Antibody Fv designs against acyl carrier protein

Target, acyl carrier protein: MDTFEKIRALLAEQLDVDPAKITMDSDIMSDFEADSLDIVDMVMTLEDEFGIEVPDDAIESLRTVGDVVNFVDSHAQN

Starting Fv: VH: EVQLVESGGGLVQPGGSLRLSCAASGFTFSGYAMHWVRQAPGKGLEWVASIRSRKGATYYADSVKGRFTISADTSKNTAYLQMNSLRAEDTAVYYCARHSFLPFDYWGQGTLVTVSS VL: DIQMTQSPSSLSASVGDRVTITCRASQRISRYNRFAWYQQKPGKAPKLLIYSASRLASGVPSRFSGSRSGTDFTLTISSLQPEDFATYYCQQSELGRPATFGQGTKVEIK

Folding the sequences together gives this model.
Amino acid sequence: MDTFEKIRALLAEQLDVDPAKITMDSDIMSDFEADSLDIVDMVMTLEDEFGIEVPDDAIESLRTVGDVVNFVDSHAQN
Amino acid sequence: EVQLVESGGGLVQPGGSLRLSCAASGFTFSGYAMHWVRQAPGKGLEWVASIRSRKGATYYADSVKGRFTISADTSKNTAYLQMNSLRAEDTAVYYCARHSFLPFDYWGQGTLVTVSS
Amino acid sequence: DIQMTQSPSSLSASVGDRVTITCRASQRISRYNRFAWYQQKPGKAPKLLIYSASRLASGVPSRFSGSRSGTDFTLTISSLQPEDFATYYCQQSELGRPATFGQGTKVEIK
């Protein structure tokens, strides 16, 4: 399962969103009605799932699903 | 620049009511949970209430449940704390705080509420 | 409700000392990532130092560190500086539960 598919599955479950509506261009906060706490929960889940650390200044740059996929791809050990 | 400015504090008698405001600027208000935290003179920090406007959720400390109501007007970027049936032990500086991607990253400077006969 | 118990309630230390403050949760925190430490100086609002138990907030000096062991959370200042004399609070925050603070630890000049 590629990174996008993994992240789509995680976001769909965590935000209770139809996975079919999740695309690389989706804006996580506005398209999924998420707030800052939802983003923190997402980041913690990503750190656990992919074995990465997300610096606090990077959290603010993770606006779209594509931003998250690209971050994970460039920082994941696997 | 993110700013939070509390207002509405003052002197009130026991059993009275007061409404605090937290005017926010520099960010998309509805995207963030907002909190009220109080500090009695010489004492520690006590969480009071939270609101997640986008999720439609509110939370209260047991010490204020049934007496205080947190609300928000997202069109005015403002959170409110309606405090009813005030008691002497509610005397404190009341801070509002933003719960961003970090815990409470921005705090206002506080507004003093004094409940005294 | 999860209660947070800090120890000590106060301490006296000299510049250069290693200072350790402990905060114990009354229940296991399932997502300890939301555990934070704050610094507060008199007349000022609290300032975030550490989030997710061990991560430094932006602009916080590296002499500050946090760690977790079970329900015990520790703030360490490796070499105390004059500006570090303040009161420190731990906090837990978990979705669907009230946020709670420890009672505070006042760090004073010896």
């Amino acid at each position: 399962m590629d990174t996008f598919e993994k992240i789509r599955a995680l976001l769909a479950e965590q935000l209770d969103v139809d996975p079919a509506k999740i695309t690389m261009d989706s804006d996580i906060m506005s398209d999924f009605e998420a707030d800052s706490l939802d983003i923190v929960d997402m980041v913690m889940t990503l750190e656990d799932e992919f074995g990465i650390e997300v610096p606090d200044d990077a959290i603010e740059s993770l606006r779209t699903v594509g931003d998250v996929v690209n971050f994970v791809d460039s920082h994941a050990q696997n | 620049e993110v700013q939070l400015v509390e207002s509405g504090g003052g002197l009130v008698q026991p059993g009275g009511s007061l409404r605090l405001s937290c005017a926010a600027s520099g960010f998309t208000f509805s995207g963030y949970a907002m909190h009220w935290v109080r500090q009695a003179p010489g004492k520690g920090l006590e969480w009071v209430a939270s609101i997640r406007s986008r999720k439609g959720a509110t939370y209260y400390a047991d010490s204020v449940k049934g007496r205080f109501t947190i609300s928000a007007d997202t069109s005015k970027n403002t959170a409110y704390l309606q405090m009813n049936s005030l008691r002497a032990e509610d005397t404190a500086v009341y801070y509002c705080a933003r719960h961003s991607f970090l815990p409470f990253d921005y705090w206002g400077q506080g507004t003093l509420v004094t409940v005294s006969s | 409700d999860i209660q947070m118990t800090q120890s000590p309630s106060s301490l006296s230390a000299s510049v250069g000392d290693r200072v350790t403050i402990t905060c114990r949760a009354s229940q296991r925190i399932s997502r300890y990532n939301r555990f934070a430490w704050y610094q507060q100086k008199p007349g000022k609002a609290p300032k975030l130092l550490i989030y997710s138990a061990s991560r430094l907030a932006s602009g916080v000096p590296s002499r500050f560190s946090g760690s977790r062991s079970g329900t015990d959370f520790t703030l360490t200042i490796s070499s105390l500086q004059p500006e570090d004399f303040a009161t420190y609070y731990c906090q837990q925050s978990e979705l669907g539960r009230p946020a709670t603070f420890g009672q505070g630890t006042k760090v004073e000049i010896k």

The site is an acidic, largely helical surface where Leu37, Ile39, Val40, Met44 and Ile59 lie among carboxylates, including Asp35, Asp38, Glu47, Asp56, Asp57 and Glu60. The starting heavy chain (HC) sits around Ser36 and Leu37, while the light chain (LC) reaches Met44 and Asp56. Binder residues are marked HC or LC and numbered sequentially along each chain, not by an antibody scheme; unmarked residues belong to the target. All structures and outcomes here come from computational prediction, not from an assay.

Mutant 1. The predicted effect of HC Lys55→Asp on binding, judged against the starting design, is a large reduction. This CDR-H2 lysine forms a salt bridge with Asp38, lies against Asp35 and hydrogen-bonds to the Glu33 backbone. The mutant has no reliable pose, but a negative charge here probably repels those acids.

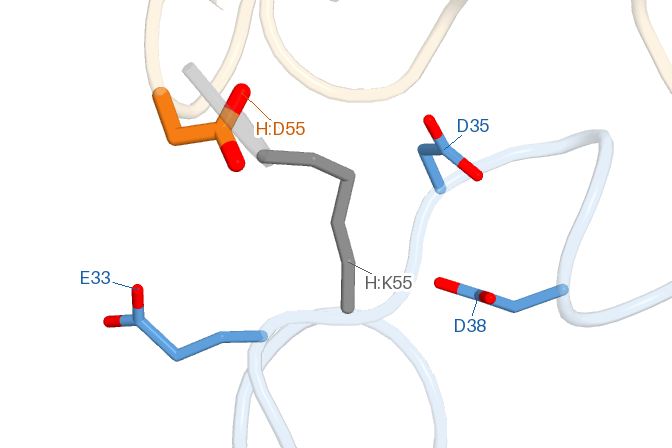
HC Lys55→Asp laid onto the earlier pose near Glu33, Asp35 and Asp38, with the old side chain gray, the new one orange and target residues blue. Here and below, any dashes link polar atoms that lie close in one sampled model; the text counts only contacts that most of the models share.

Mutant 2. Carrying HC Ala33→Trp + HC His99→Tyr, the binder is predicted to be impaired in binding relative to the starting design. Both original residues, in CDR-H1 and CDR-H3, touch Leu37, and HC His99 also has a backbone hydrogen bond with Ser36. No dependable pose emerges; the larger rings may crowd Leu37.

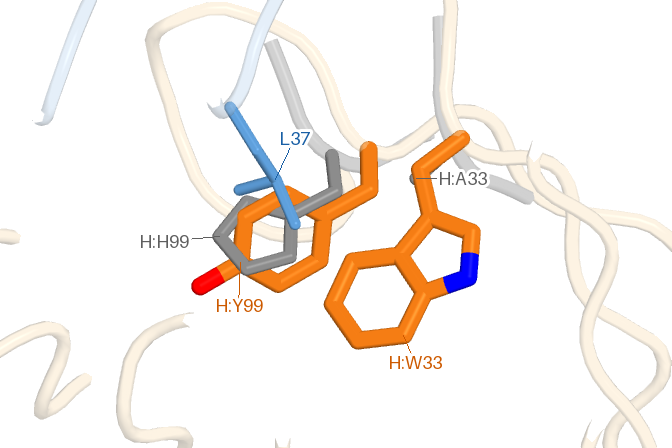
HC Ala33→Trp + HC His99→Tyr beside Leu37.

Mutant 3. If HC Arg52→Tyr + LC Leu56→Arg goes ahead, the starting design is expected to remain by far the better binder. HC Arg52 in CDR-H2 pairs with both Asp35 and Asp38 and rests on Leu37, whereas LC Leu56 in CDR-L2 has no lasting contact. The mutant's placement is uncertain, but losing two salt bridges is the likelier cause.

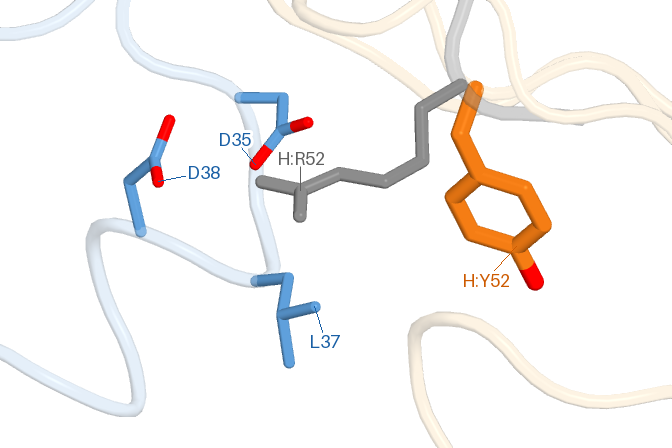
HC Arg52→Tyr with Asp35, Leu37 and Asp38.

Mutant 4. Introduce HC Lys55→Thr + LC Arg55→Lys and the prediction is a decline in binding from the starting design. Threonine cannot supply the salt bridge to Asp38, and the CDR-L2 replacement removes an arginine that hydrogen-bonds to the Val54 backbone. The pose is unresolved, and either change could contribute.

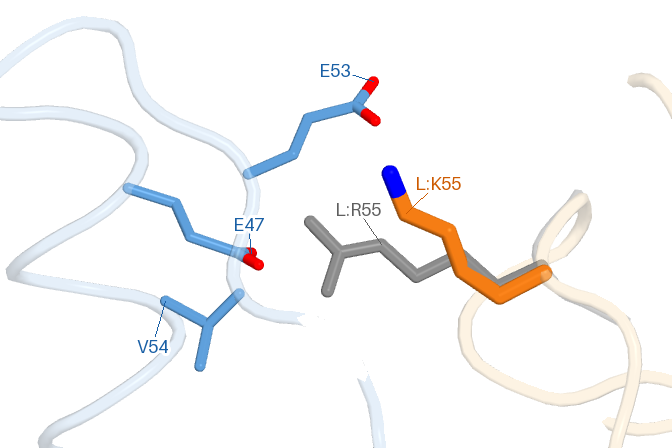
LC Arg55→Lys laid onto the earlier pose near Glu47, Glu53 and Val54.

Mutant 5. The computed effect of HC Lys55→Asn, judged against the starting design, is a reduction in binding. Again no pose can be trusted. A neutral amide costs less than aspartate does, suggesting that both losing the Asp38 salt bridge and adding repulsion matter.

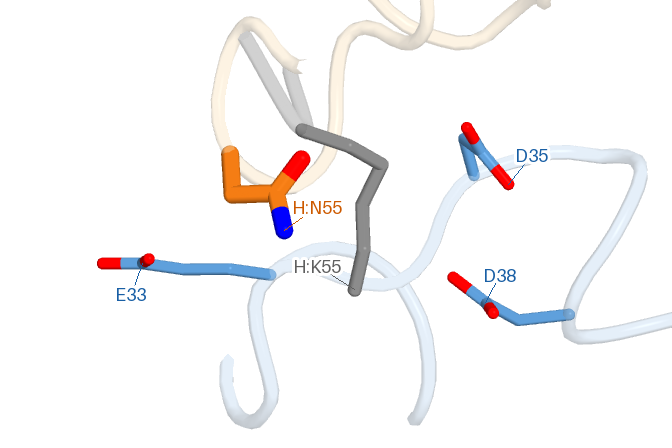
HC Lys55→Asn near Glu33, Asp35 and Asp38.

Mutant 6. Carrying HC Lys55→Glu + HC Phe101→Leu, the binder is predicted to be severely impaired relative to the starting design. The CDR-H3 phenylalanine covers Ser36, Ile39, Ile59 and Glu60, and leucine offers less surface. No firm pose results, and the charge reversal beside Asp38 could be enough by itself, as in mutant 1.

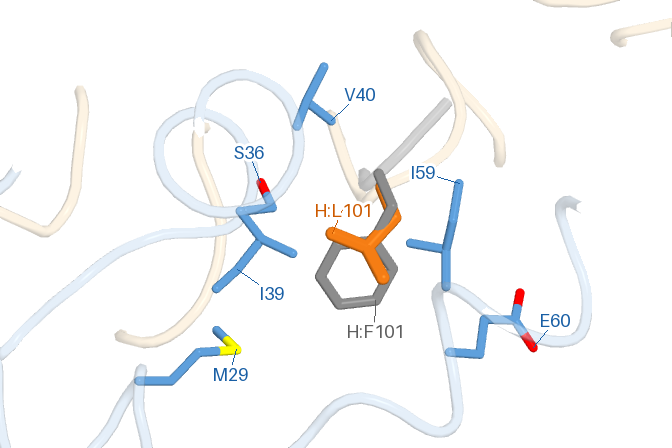
HC Phe101→Leu among Ser36, Ile39, Ile59 and Glu60.

Mutant 7. If HC Leu102→Tyr goes ahead, the starting design is expected to be outperformed as a binder. The CDR-H3 leucine only grazes Val40 and Asp56, while the longer, polar-tipped tyrosine lies against Glu60 and hydrogen-bonds to it. LC Ser52 also gains contact with Asp56, and LC Arg55 a salt bridge with Asp57, so the benefit may extend across the interface. This becomes the best design so far.

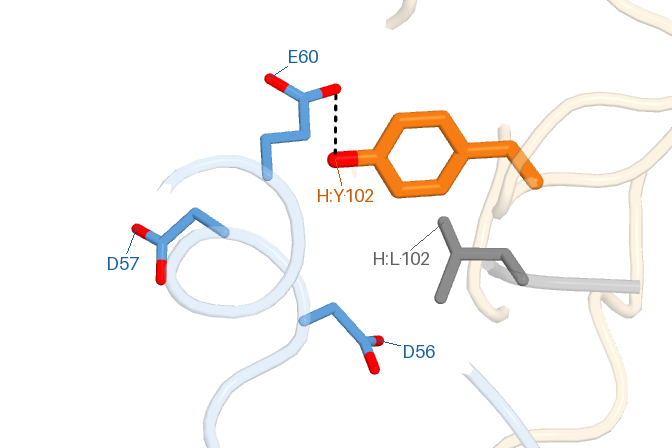
HC Leu102→Tyr with Asp56, Asp57 and Glu60.

Mutant 8. Introduce LC Arg55→Asn and there is essentially no shift in predicted binding from the best design so far. The Asp57 salt bridge disappears and asparagine merely brushes Asp56, so that bridge seems to contribute little. The replacement is not kept.

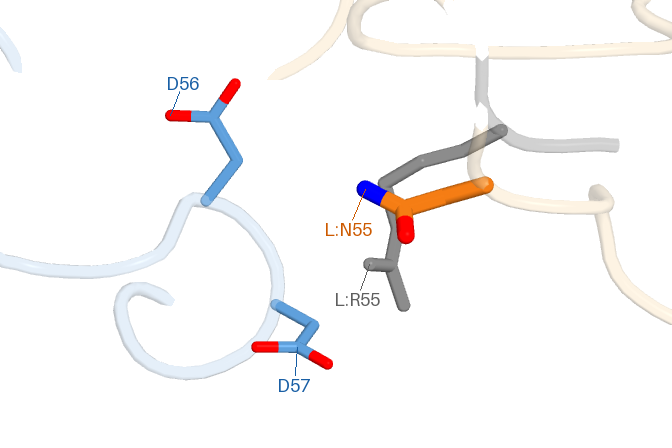
LC Arg55→Asn beside Asp56 and Asp57.

Mutant 9. The modelled effect of HC Phe101→Leu + LC Arg34→Lys, judged against the best design so far, is a reduction in binding. Leucine keeps Ser36, Ile39 and Ile59 but misses Met29 and Glu60. In CDR-L1, lysine retains the arginine's faint contact with Val40 but not with Asp56. The smaller CDR-H3 footprint is a plausible cause, though it is not isolated.

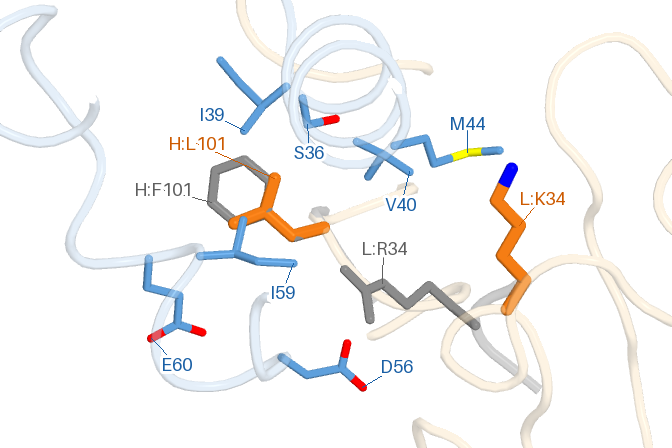
HC Phe101→Leu + LC Arg34→Lys with Ile39, Val40, Asp56, Ile59 and Glu60.

Mutant 10. Carrying HC Tyr32→Thr + HC Lys55→Arg, the binder is predicted to be weaker than the best design so far. Arginine preserves the Asp38 salt bridge and bonds to the Glu33 backbone, but threonine in CDR-H1 hardly reaches Ser36, where the ring rested. The pose moves: backbone bonds to Ser36 appear, while HC Arg54 loses its bond to Ala34 and LC Arg31 its bridge to Glu47. Keeping the charge does not suffice in this pair.

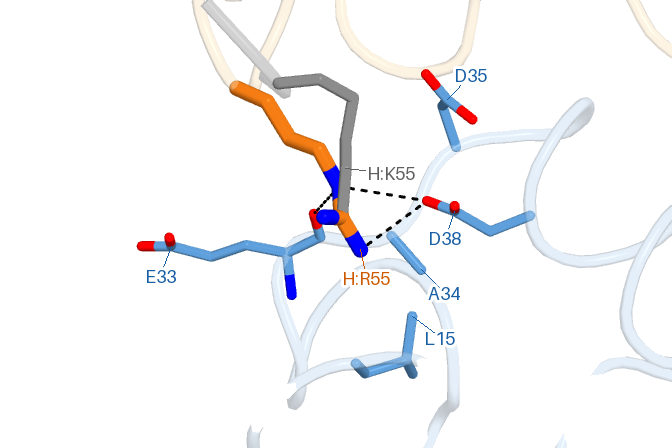
HC Lys55→Arg with Glu33, Ala34, Asp35 and Asp38.

Mutant 11. If LC Tyr32→Phe + LC Ser52→Lys goes ahead, the best design so far is expected to be roughly matched as a binder. The CDR-L1 ring still covers Met44, while the CDR-L2 lysine trades serine's hydrogen bond with Asp56 for a salt bridge with Glu47. In the shifted pose LC Arg55 gains Glu53, but HC Tyr102 loses Glu60 and LC Arg31 loses Glu47. These exchanges apparently cancel, and neither replacement is kept.

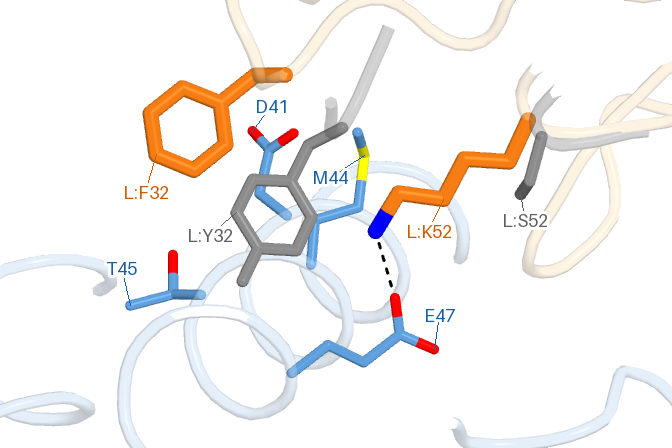
LC Tyr32→Phe + LC Ser52→Lys near Met44 and Glu47, with the old binder laid onto the new pose.

Mutant 12. Introduce HC Gly31→Ser + LC Arg55→Tyr and predicted binding improves on the best design so far. The CDR-H1 serine keeps glycine's backbone hydrogen bond with Ser36. Tyrosine gives up the Asp57 salt bridge but lies across both Asp56 and Asp57. HC Tyr102 exchanges Glu60 for Ile59, and HC Phe101 leaves Met29. Broader packing may explain the gain, but neither replacement is tested alone. Both are carried forward.

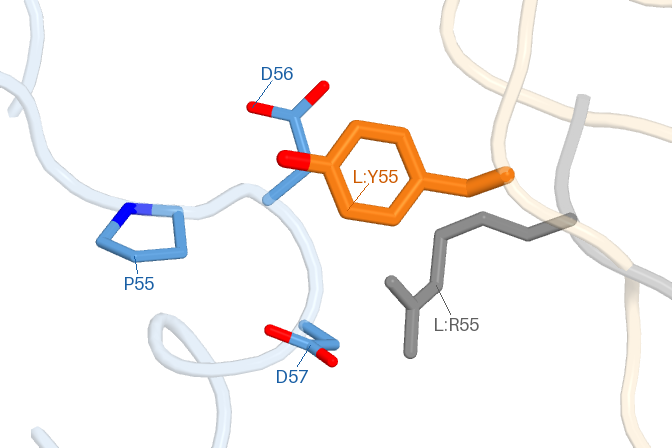
LC Arg55→Tyr beside Pro55, Asp56 and Asp57.

Mutant 13. The predicted effect of LC Arg31→Tyr + LC Leu95→Arg, judged against the best design so far, is a large reduction in binding. CDR-L1 loses its Glu47 salt bridge, with tyrosine only skimming Met44 and Asp48. CDR-L3 swaps hydrophobic contact with Leu37 for a bridge to Asp41, and HC Tyr102 loses Ile59. The new ion pair apparently cannot repay these losses.

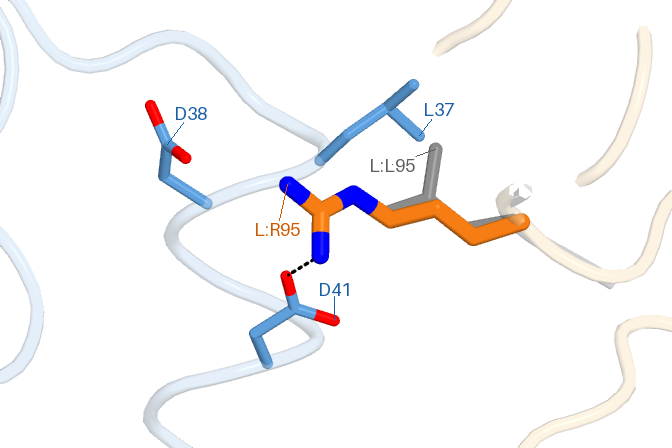
LC Leu95→Arg with Leu37, Asp38 and Asp41.

Mutant 14. Carrying HC Arg52→Thr + LC Arg34→Thr, the binder is predicted to be greatly impaired relative to the best design so far. The HC arginine bridges Asp35 and Asp38, and the LC arginine by now pairs with Asp41. The mutant has no credible pose, probably because short, neutral threonines can replace none of these bridges.

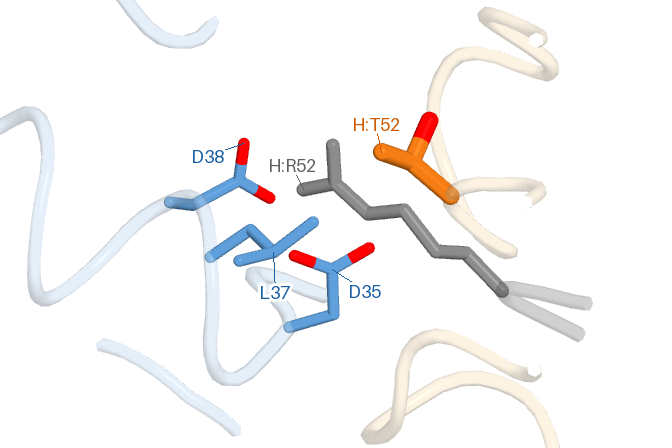
HC Arg52→Thr near Asp35, Leu37 and Asp38.

Mutant 15. If LC Arg34→Ile + LC Tyr55→Lys goes ahead, the best design so far is expected to stay the better binder. Isoleucine loses the Asp41 bridge and finds no stable partner. Lysine bridges to Asp57 but gives up the ring's contact with Asp56. LC Leu95 gains Asp41 while HC Tyr102 loses Ile59. As in mutant 8, a bridge to Asp57 seems worth little.

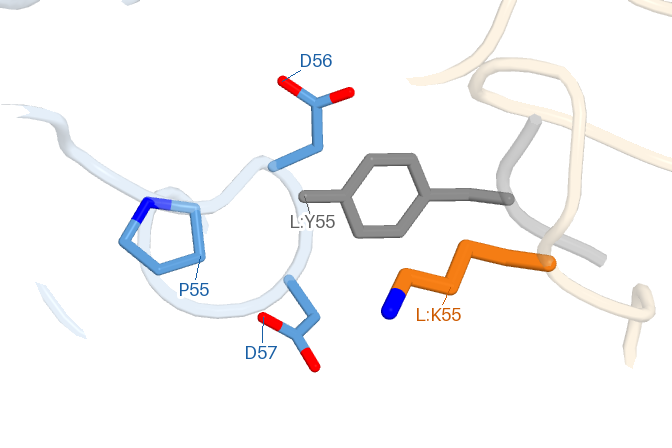
LC Tyr55→Lys beside Pro55, Asp56 and Asp57.

Mutant 16. Introduce HC His99→Gln + HC Phe101→Tyr and the prediction is an improvement in binding over the best design so far. Glutamine touches Ser36 and Leu37 only lightly, without histidine's backbone hydrogen bond, and tyrosine covers the same residues as phenylalanine: Ser36, Ile39, Val40, Ile59 and Glu60. These contacts do not explain the gain. Both replacements are kept.

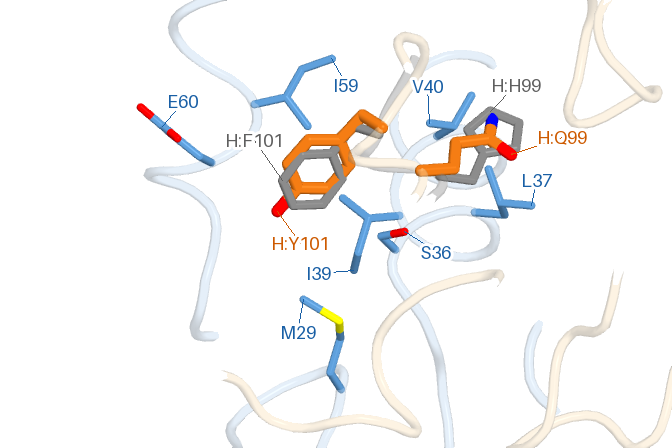
HC His99→Gln + HC Phe101→Tyr with Ser36, Leu37, Ile39, Val40, Ile59 and Glu60.

Mutant 17. The computed effect of LC Tyr32→Phe + LC Arg34→Leu, judged against the best design so far, is a reduction in binding. Phenylalanine extends its contact from Met44 to Val43 and Glu47, but leucine loses the arginine's salt bridge, now with Asp56, and makes no persistent contact. That loss is the likelier cause, since phenylalanine is tolerated in mutant 11.

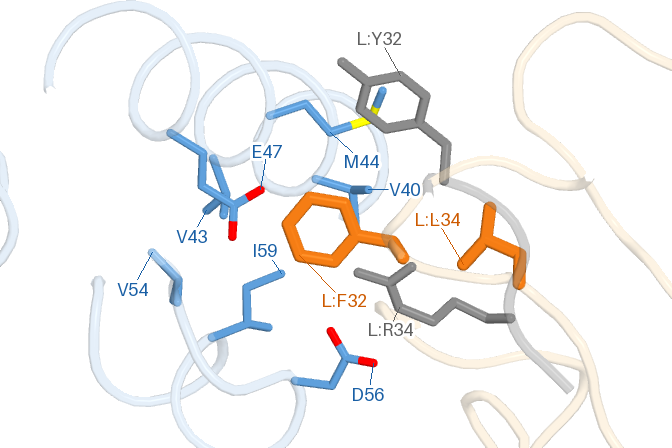
LC Tyr32→Phe + LC Arg34→Leu with Val43, Met44, Glu47 and Asp56.

Mutant 18. Carrying LC Arg34→Pro + LC Ser52→Arg, the binder is predicted to be weaker than the best design so far. Proline drops out of contact, and the new arginine takes over the Asp56 salt bridge in place of serine's hydrogen bond. LC Tyr32 gains Glu47 and LC Tyr55 loses Asp57. The relocated charge may be a poor substitute, or proline may distort CDR-L1.

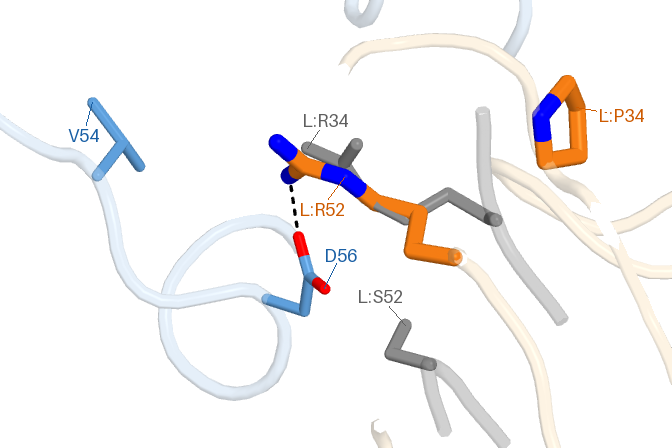
LC Arg34→Pro + LC Ser52→Arg near Val54 and Asp56.

The best design overall is mutant 16, which combines HC Gly31→Ser + HC His99→Gln + HC Phe101→Tyr + HC Leu102→Tyr + LC Arg55→Tyr. It has a confidently modelled interface and far better predicted binding than the starting design.

Final Fv: VH: EVQLVESGGGLVQPGGSLRLSCAASGFTFSSYAMHWVRQAPGKGLEWVASIRSRKGATYYADSVKGRFTISADTSKNTAYLQMNSLRAEDTAVYYCARQSYYPFDYWGQGTLVTVSS VL: DIQMTQSPSSLSASVGDRVTITCRASQRISRYNRFAWYQQKPGKAPKLLIYSASYLASGVPSRFSGSRSGTDFTLTISSLQPEDFATYYCQQSELGRPATFGQGTKVEIK

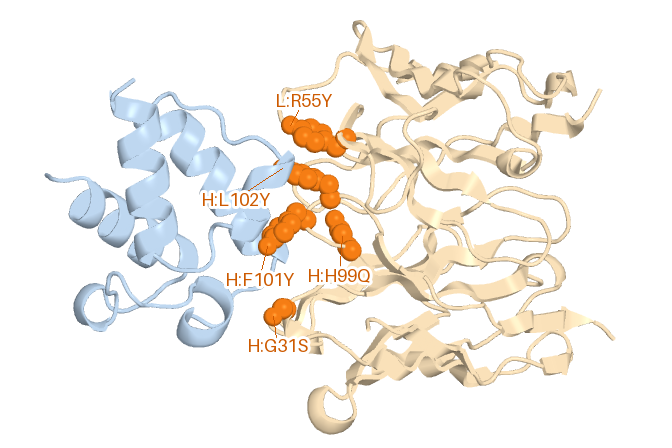
The whole final complex, with the target pale blue, the binder pale orange and side chains that differ from the start as orange spheres.

Against this target, the predictions favor aromatic packing flanked by well-placed positive charges. The charges to keep are HC Arg52 and HC Lys55 at Asp35 and Asp38, LC Arg31 at Glu47 and Asp48, and LC Arg34 at Asp56, although only HC Lys55 is tested alone. Tyrosine suits HC 101 and HC 102 over Ile39, Val40 and Ile59, and LC 55 over Asp56 and Asp57. Rings at HC 32 and LC 32 cover Ser36 and Met44.

The predictions argue most clearly against acidic or neutral replacements at HC 55. On evidence from paired replacements, they also disfavor removing those arginines, shrinking HC 101 to leucine and crowding Leu37 with large rings. Although the target is acidic, none of the mutants that add a positive charge improves predicted binding, so a new salt bridge should not come at the cost of existing contacts.